# Minibinder variants against a Flavobacteriales HPt domain

The target was an HPt (histidine phosphotransfer) domain-containing protein from Flavobacteriales, or possibly one domain of it. Its binding site was a mostly helical surface with mixed nonpolar and polar side chains.

Target sequence: MVKTTYKHIDLNSLRENTFGNIPIEREIMHLFIDMVEDYIAILDKELPNKNWQELYDATHKIKPNVSMFGIYSLESIIVELENSFRNEENLERIEETAYVVLCAFKEIKEEVQLELNSMQNE

Starting minibinder, 86 residues: MSLAEKAAYAMEIGKIAVNIAKSLLRSPLYKDDPAYRKDLRDSIKENEEILAIAEEKPAESIRKFKKVFEKIDDYSALLGLLKRIM

Backbone model:
């Protein structure tokens, strides 16, 4: 089995949780990509509008995927960002932190897409 | 798909849901959210109860899985999978 090492994701957790069920893993990856696209769009739109509740809700929804896709580098940052949106705290840094998260998720989306492409054996 | 095949698929998803919730309970992501951690623990019990009846009551188990998955944000992907066979 060829092991692909990614910059952000570690798929061991997903494979353990799904009992190695490749069709279910693929569907979860498709749904994850959709969720990431939505999250990126919400960050792009709602940060300038300072819609902290919607930003909080979106960050809260994406947070479990950080664990599921083994994105350990984002664990602390995503909780920090979520708390900043929830409490309306650290506003000077909030855009900087959100930008780091945004850029990381763009790269993560590409990594998951690459994995999906490699899984499509006919 | 036959009803038996749908229930078997739902059982696979239910087992995955239990694993995900257990993994999240070990994660630092929710360490400061005891209410949500309780929701995760409760969902594990609910899913395990549904798994215990799924072979004998396939239609009921599918409906019950849907209700549990609707209550937990972290099951949203699994809810999507379940809805595709309903």
């Amino acid at each position: 089995m060829v092991k692909t090492t990614y910059k952000h994701i570690d798929l061991n957790s997903l494979r353990e949780n799904t009992f190695g069920n490749i069709p279910i893993e693929r569907e979860i990856m498709h749904l994850f990509i959709d969720m990431v696209e939505d999250y990126i769009a919400i960050l792009d739109k709602e940060l300038p509008n300072k819609n902290w509740q919607e930003l909080y809700d979106a960050t809260h929804k994406i947070k479990p995927n950080v664990s599921m896709f083994g994105i350990y580098s984002l664990e602390s940052i995503i909780v920090e960002l979520e708390n900043s949106f929830r409490n309306e705290e650290n506003l000077e840094r909030i855009e900087e932190t959100a930008y780091v998260v945004l850029c990381a998720f763009k790269e993560i989306k590409e990594e998951v897409q690459l994995e999906l492409n490699s899984m499509q054996n006919e | 798909m036959s009803l038996a095949e749908k229930a078997a698929y739902a059982m696979e998803i239910g087992k995955i849901a239990v694993n995900i919730a257990k993994s999240l309970l070990r994660s630092p992501l929710y360490k400061d959210d005891p209410a949500y951690r309780k929701d995760l623990r409760d969902s594990i019990k609910e899913n395990e109860e549904i798994l215990a009846i799924a072979e004998e009551k396939p239609a009921e188990s599918i409906r019950k899985f849907k209700k549990v998955f609707e209550k937990i944000d972290d099951y949203s992907a699994l809810l999507g999978l379940l809805k595709r066979i309903m």

At the start, binder helix 1 lay against target Asn17, Thr18, Ile24 and Pro64 and the target loop residues Phe19 and Asn21. The binder loop after that helix met target Lys63, Ser67 and Glu75, while helix 4 reached target Glu27 and Leu31.

All structures, and all verdicts on whether an edit strengthened, weakened or preserved binding, were computed rather than measured. Each design was built on the running best and compared with it.

## 1. Ile13→Leu and Ser76→Lys

Together, Ile13→Leu in helix 1 and Ser76→Lys in helix 4 were predicted to improve binding. Leu13 packed against target Ile24, whereas Ile13 had no stable partner, and position 76 made no lasting contact before or after. Binder Ile16 lost its contact with target Asn17. Leucine's different branching may have suited the nonpolar Ile24, but neither edit was tested alone. Both were carried forward.

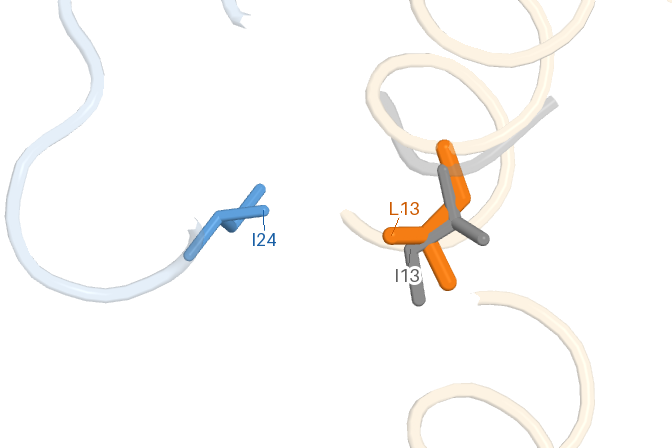
Ile13→Leu beside target Ile24, with the old side chain in gray, the new one in orange and the target residue in blue. These views use one predicted model apiece and draw its polar contacts as dashes; the discussion ignores those that don't recur across predictions.

## 2. Leu29→His

The loop edit Leu29→His was far inferior by the score and was dropped. Leucine had rested against target Lys63, Val66, Ser67 and Glu75. Histidine engaged only Glu75, with an added hydrogen bond. Binder Pro28 also left Glu75, and binder Asn19 lost its hydrogen bond to the target Asn17 backbone. The rigid, polar ring may have fitted poorly enough to disturb the wider interface.

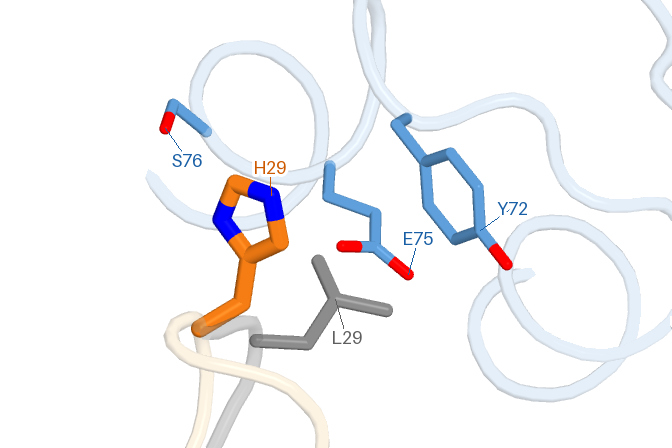
Leu29→His near target Tyr72, Glu75 and Ser76, with the old binder superimposed on the new pose.

## 3. Lys15→Thr

Lys15→Thr in helix 1 was predicted to impair binding, so lysine stayed. Both residues touched target Phe19, but binder Ile20 lost contact with target Met68. Threonine is short and β-branched, so it may have covered the aromatic ring less well or supported the helix less effectively.

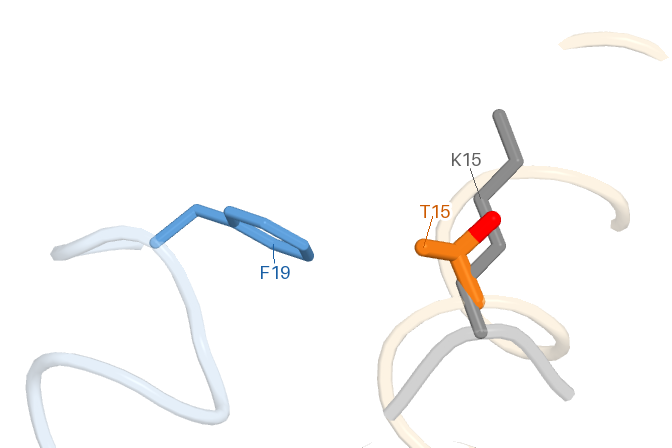
Lys15→Thr next to target Phe19.

## 4. Ile20→Tyr and Lys76→Trp

Combining Ile20→Tyr in helix 1 with Lys76→Trp in helix 4 left predicted binding about the same. Tyr20 kept the contact with target Met68, added Asn17, and hydrogen-bonded to Ser67 and the Met68 backbone. Where lysine had no steady partner, Trp76 met target Leu31, Phe32, Met35, Pro64 and Asn65. Binder Leu81 gained target Leu31, while binder Asn19 lost its bond to the target Asn17 backbone. That loss may have offset the gains. Neither edit was kept.

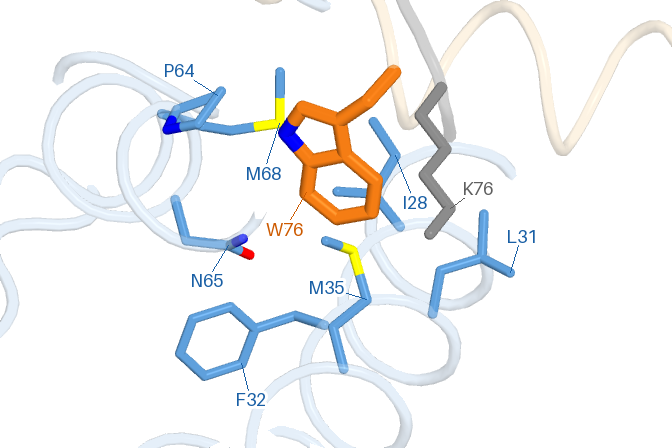
Lys76→Trp among target Ile28, Leu31, Phe32, Met35, Pro64, Asn65 and Met68.

## 5. Asp74→Gly

Asp74→Gly, in the loop before helix 4, was superior by the score and gave the new running best. Aspartate had pressed against target Pro64, whereas glycine only grazed Pro64 and Met68. Nearby, binder Asp73 gained contact with target Lys61, and binder Leu81 with target Leu31. Removing a charged side chain from this nonpolar patch plausibly let the neighboring residues settle against the target.

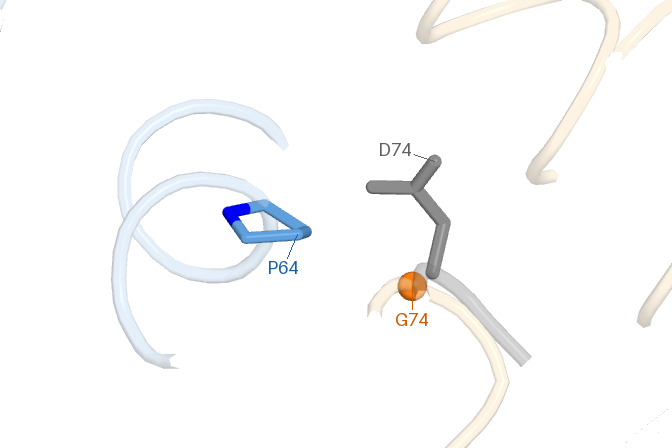
Asp74→Gly beside target Pro64.

## 6. Leu24→Phe and Ala77→Ser

The design with Leu24→Phe in helix 1 and Ala77→Ser in helix 4 was inferior by the score and was set aside. Phe24 extended leucine's contact with target Pro64 to Ser67 and Met68. Ser77 retained target Leu31 but lost Ile28, and the binder's Asp73 and Leu81 parted from target Lys61 and Leu31, respectively. Either crowding by the ring or a hydroxyl in nonpolar surroundings could have been responsible.

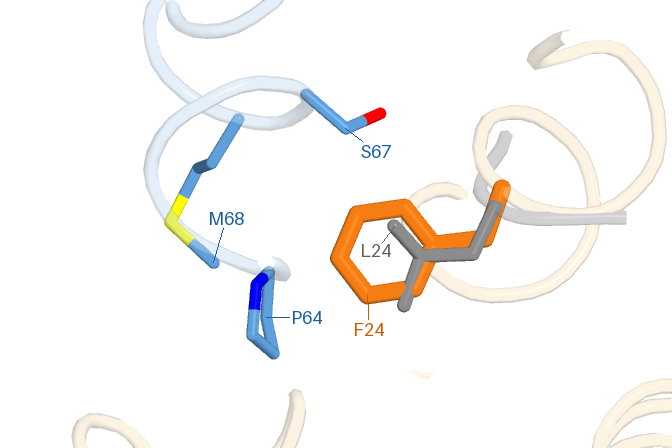
Leu24→Phe with target Pro64, Ser67 and Met68.

## 7. Glu12→Gln and Asp33→Asn

Predicted binding was essentially unchanged by Glu12→Gln in helix 1 with Asp33→Asn in a loop. Glu12 had brushed target Asn21 and Ile24, and glutamine brushed only Asn21. Position 33 lost its faint contact with target His60. Neither negative charge seemed important, and the running best stood.

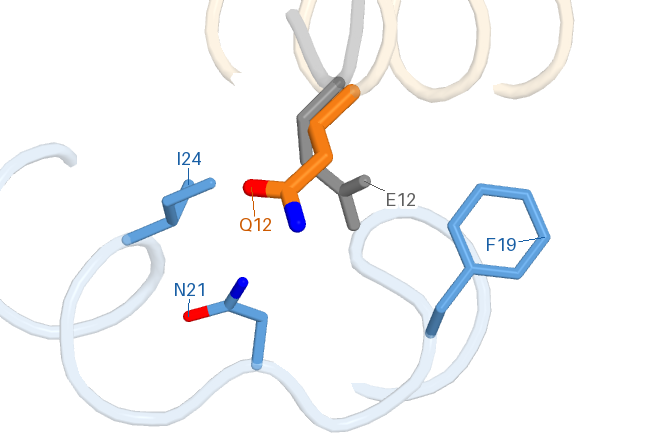
Glu12→Gln near target Phe19, Asn21 and Ile24.

## 8. Tyr36→Ala

Tyr36→Ala in helix 2 was comparable to the running best by the score and was not adopted. Tyrosine had only skimmed target His60 and Pro64, and alanine had no stable contact. Binder Ile20 lost target Asn17, and binder Leu81 lost target Leu31, at no evident cost. The ring appeared peripheral to the interface.

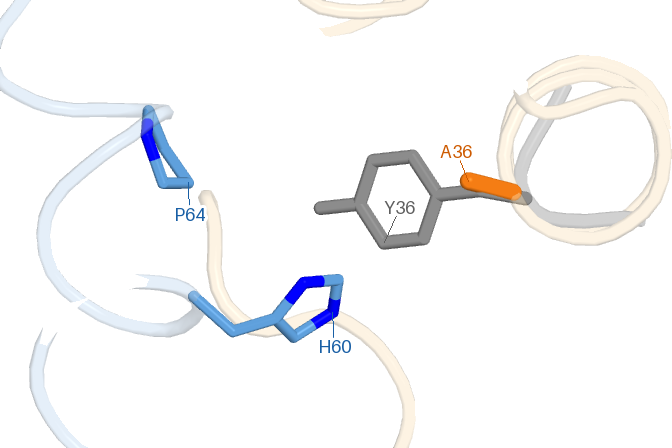
Tyr36→Ala with target His60 and Pro64.

## 9. Glu12→His and Leu78→Met

Pairing Glu12→His in helix 1 with Leu78→Met in helix 4 made little difference to predicted binding. Both positions had been at the margin of the interface. His12 now lay against target Phe19 and hydrogen-bonded to Asn21, and Met78 packed against target Ile28. However, binder Asn19, Ile20 and Ala77 lost their respective contacts with target Phe19, Asn17 and Leu31. Gains and losses may have cancelled, and neither edit was retained.

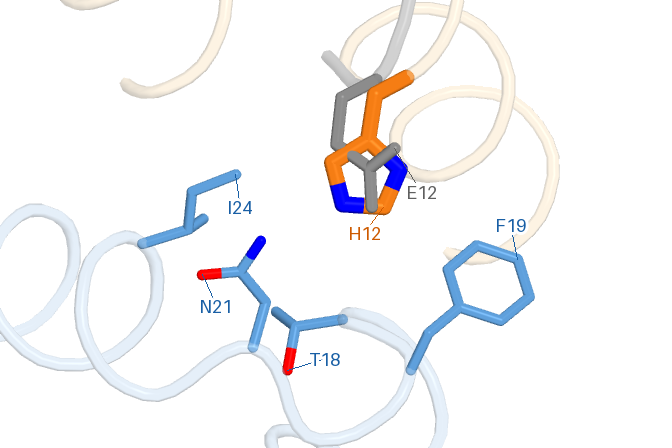
Glu12→His beside target Thr18, Phe19, Asn21 and Ile24.

## 10. Ile20→Tyr and Ser23→Asp

Two helix 1 edits, Ile20→Tyr and Ser23→Asp, together scored about level with the running best, which stayed in place. Tyr20 kept target Met68 but exchanged Asn17 for Pro64, bonding to its backbone. Asp23 hydrogen-bonded to target Ser13 and Asn17, which serine had scarcely reached. Binder Ile16 regained target Asn17, but binder Asn19 lost its bond to that residue's backbone. The new polar bonds may only have repaid this loss and the cost of displacing water.

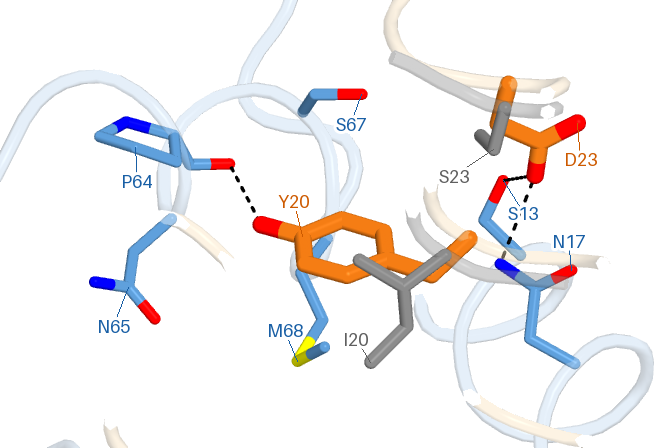
Ile20→Tyr and Ser23→Asp with target Ser13, Asn17, Pro64, Asn65, Ser67 and Met68.

## 11. Gly80→Ile

Gly80→Ile in helix 4 was predicted to improve binding and was carried forward. Glycine had made no steady contact, whereas isoleucine packed against target Leu31, although binder Ala77 lost target Ile28. The likely benefit was added nonpolar coverage of Leu31. Replacing a flexible glycine may also have steadied the helix.

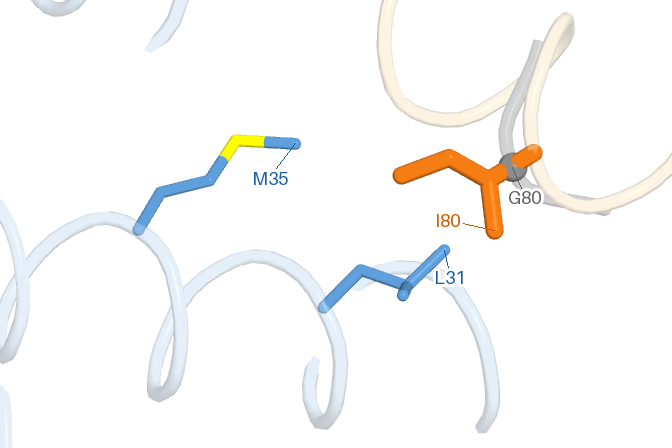
Gly80→Ile near target Leu31 and Met35.

## 12. Leu29→Ser

With Leu29→Ser in the loop, predicted binding held about steady. Serine gave up leucine's packing and its backbone hydrogen bond to target Lys63, bonding instead to the target Glu75 backbone. Binder Ser27 gained hydrogen bonds to target Ser67 and Glu75, and binder Tyr30 met target Pro64. Unlike histidine, the small serine apparently allowed the loop to find compensating contacts. Leucine was kept.

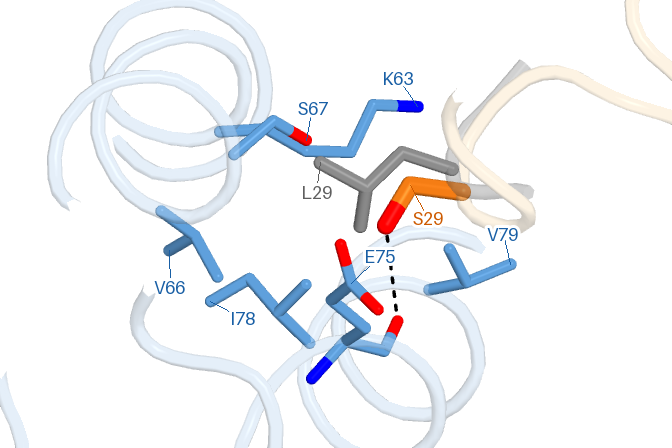
Leu29→Ser among target Lys63, Val66, Ser67, Glu75, Ile78 and Val79.

## 13. Asp33→Ala

The loop edit Asp33→Ala was neutral by the score and was not taken up. Only a glancing contact with target His60 disappeared. As in design 7, the aspartate appeared to contribute little.

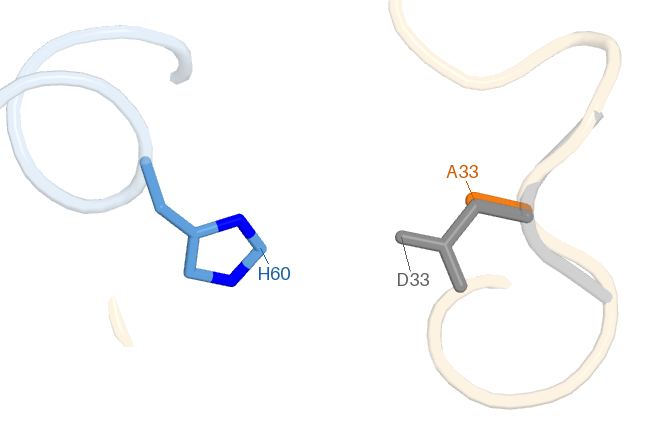
Asp33→Ala near target His60.

## 14. Ser23→Leu

Ser23→Leu in helix 1 was predicted to leave binding much as it was. Serine had lightly touched target Ser13, Asn17 and Ser67, while leucine settled against Ser67 and Met68. Target Ser67 gained a hydrogen bond from binder Ser27 but lost contact with binder Leu29, suggesting that contacts were mainly redistributed. The running best kept its serine.

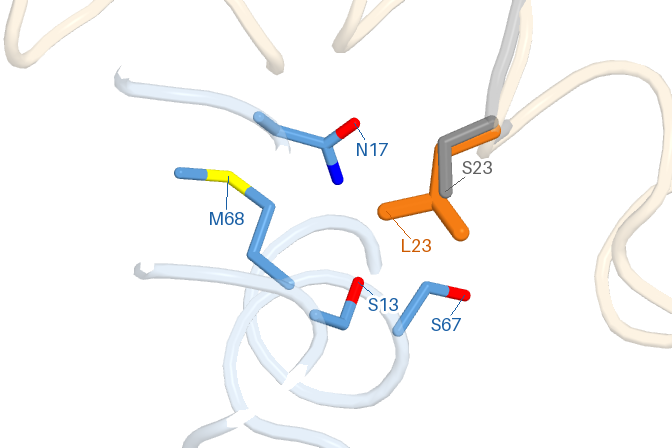
Ser23→Leu with target Ser13, Asn17, Ser67 and Met68.

## 15. Gly74→Ile

Gly74→Ile, in the loop before helix 4, was predicted to impair binding and was discarded. Isoleucine packed against target Pro64 and Met68, which glycine had only grazed, and binder Glu12 and Tyr30 gained contacts too. However, binder Leu29 lost target Val66 and its backbone bond to target Lys63. Binder Lys76 also left target Met35, which it touched in the running best. Since glycine outscored both aspartate and isoleucine, limited room seemed a better explanation than charge alone.

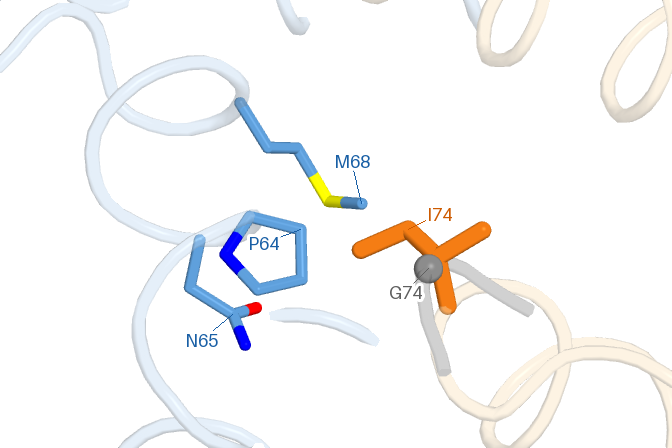
Gly74→Ile beside target Pro64, Asn65 and Met68.

## 16. Ile20→Phe and Lys76→Glu

Ile20→Phe in helix 1 and Lys76→Glu in helix 4 gave a design roughly equivalent by the score. Phe20 kept target Asn17 and Met68 and added Leu14, Thr18 and Ile28. Glu76 kept target Met35 and formed a salt bridge with Lys61. Binder Asp73 gained a hydrogen bond to target His60, but binder Leu29 lost its backbone bond to target Lys63. The contacts did not clearly explain why so many additions brought no advantage. Neither edit was carried forward.

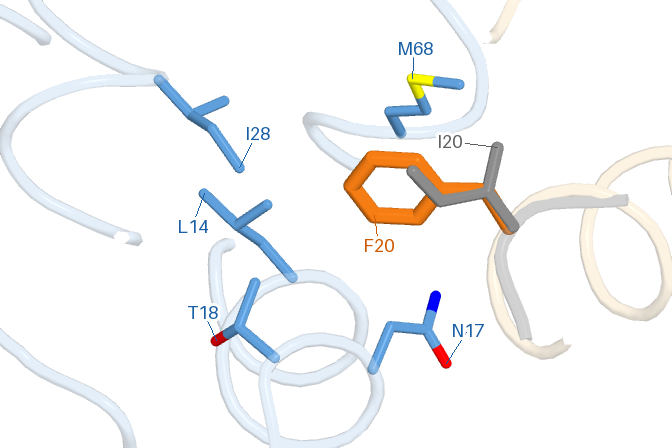
Ile20→Phe among target Leu14, Asn17, Thr18, Ile28 and Met68.

## 17. Leu24→Phe and Arg84→Met

Leu24→Phe in helix 1 with Arg84→Met in helix 4 was inferior by the score, leaving the running best unchanged. Phe24 again spread from target Pro64 to Ser67 and Met68. Met84 lost arginine's salt bridge to target Glu27 and found no replacement. Helix 4 contacts also shifted, with binder Ala77 and Leu81 both leaving target Leu31. The missing charge pair and the bulkier ring were both plausible causes, but neither was isolated.

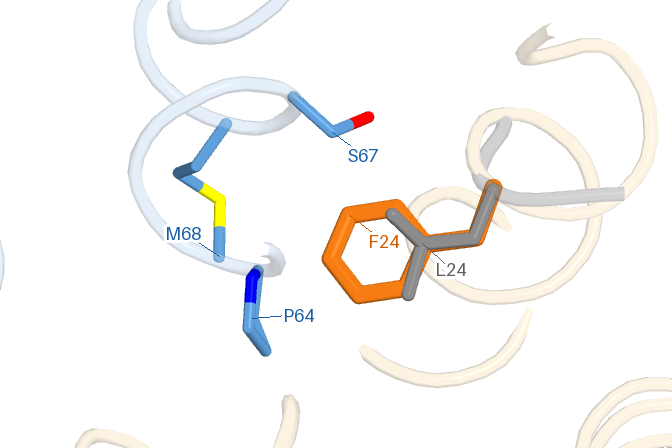
Leu24→Phe next to target Pro64, Ser67 and Met68.

## The best design and what the target favors

Design 11 was the best overall and was far superior to the start by the score, with a confidently predicted interface. It carried Ile13→Leu, Asp74→Gly, Ser76→Lys and Gly80→Ile.

Final sequence: MSLAEKAAYAMELGKIAVNIAKSLLRSPLYKDDPAYRKDLRDSIKENEEILAIAEEKPAESIRKFKKVFEKIDGYKALLILLKRIM

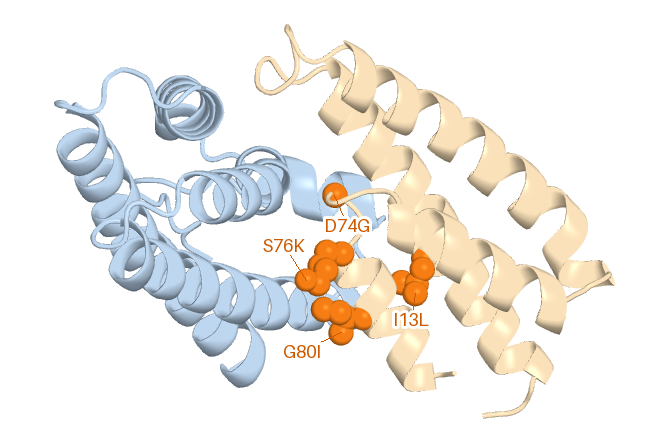
The whole final complex, with the target in pale blue, the binder in pale orange and side chains that differ from the start as orange spheres.

The predictions favored nonpolar coverage of the target by two binder helices, supported by a few polar bonds. On helix 1, Tyr9 and Ile16 covered target Ile24, Ile20 met target Met68, and Leu24 met target Pro64. Binder Asn19 bonded to the target Asn17 backbone, and the long Lys15 was preferred to threonine beside target Phe19. On helix 4, Ala77, Ile80 and Leu81 gathered around target Leu31, while Arg84 paired with target Glu27. Binder Leu13 and Lys76 were favored as a pair, with their separate roles unresolved.

In the binder loops, the predictions favored glycine at position 74. Position 29, facing target Lys63 and Glu75, accepted leucine or a small serine. They argued against histidine at 29 and aspartate or isoleucine at 74, and more tentatively against Phe24, Ser77 and Met84, which appeared only in paired edits. The variants tried at binder positions 12, 20, 23, 33, 36 and 78, many also paired, changed little, so additional contacts alone did not ensure stronger predicted binding.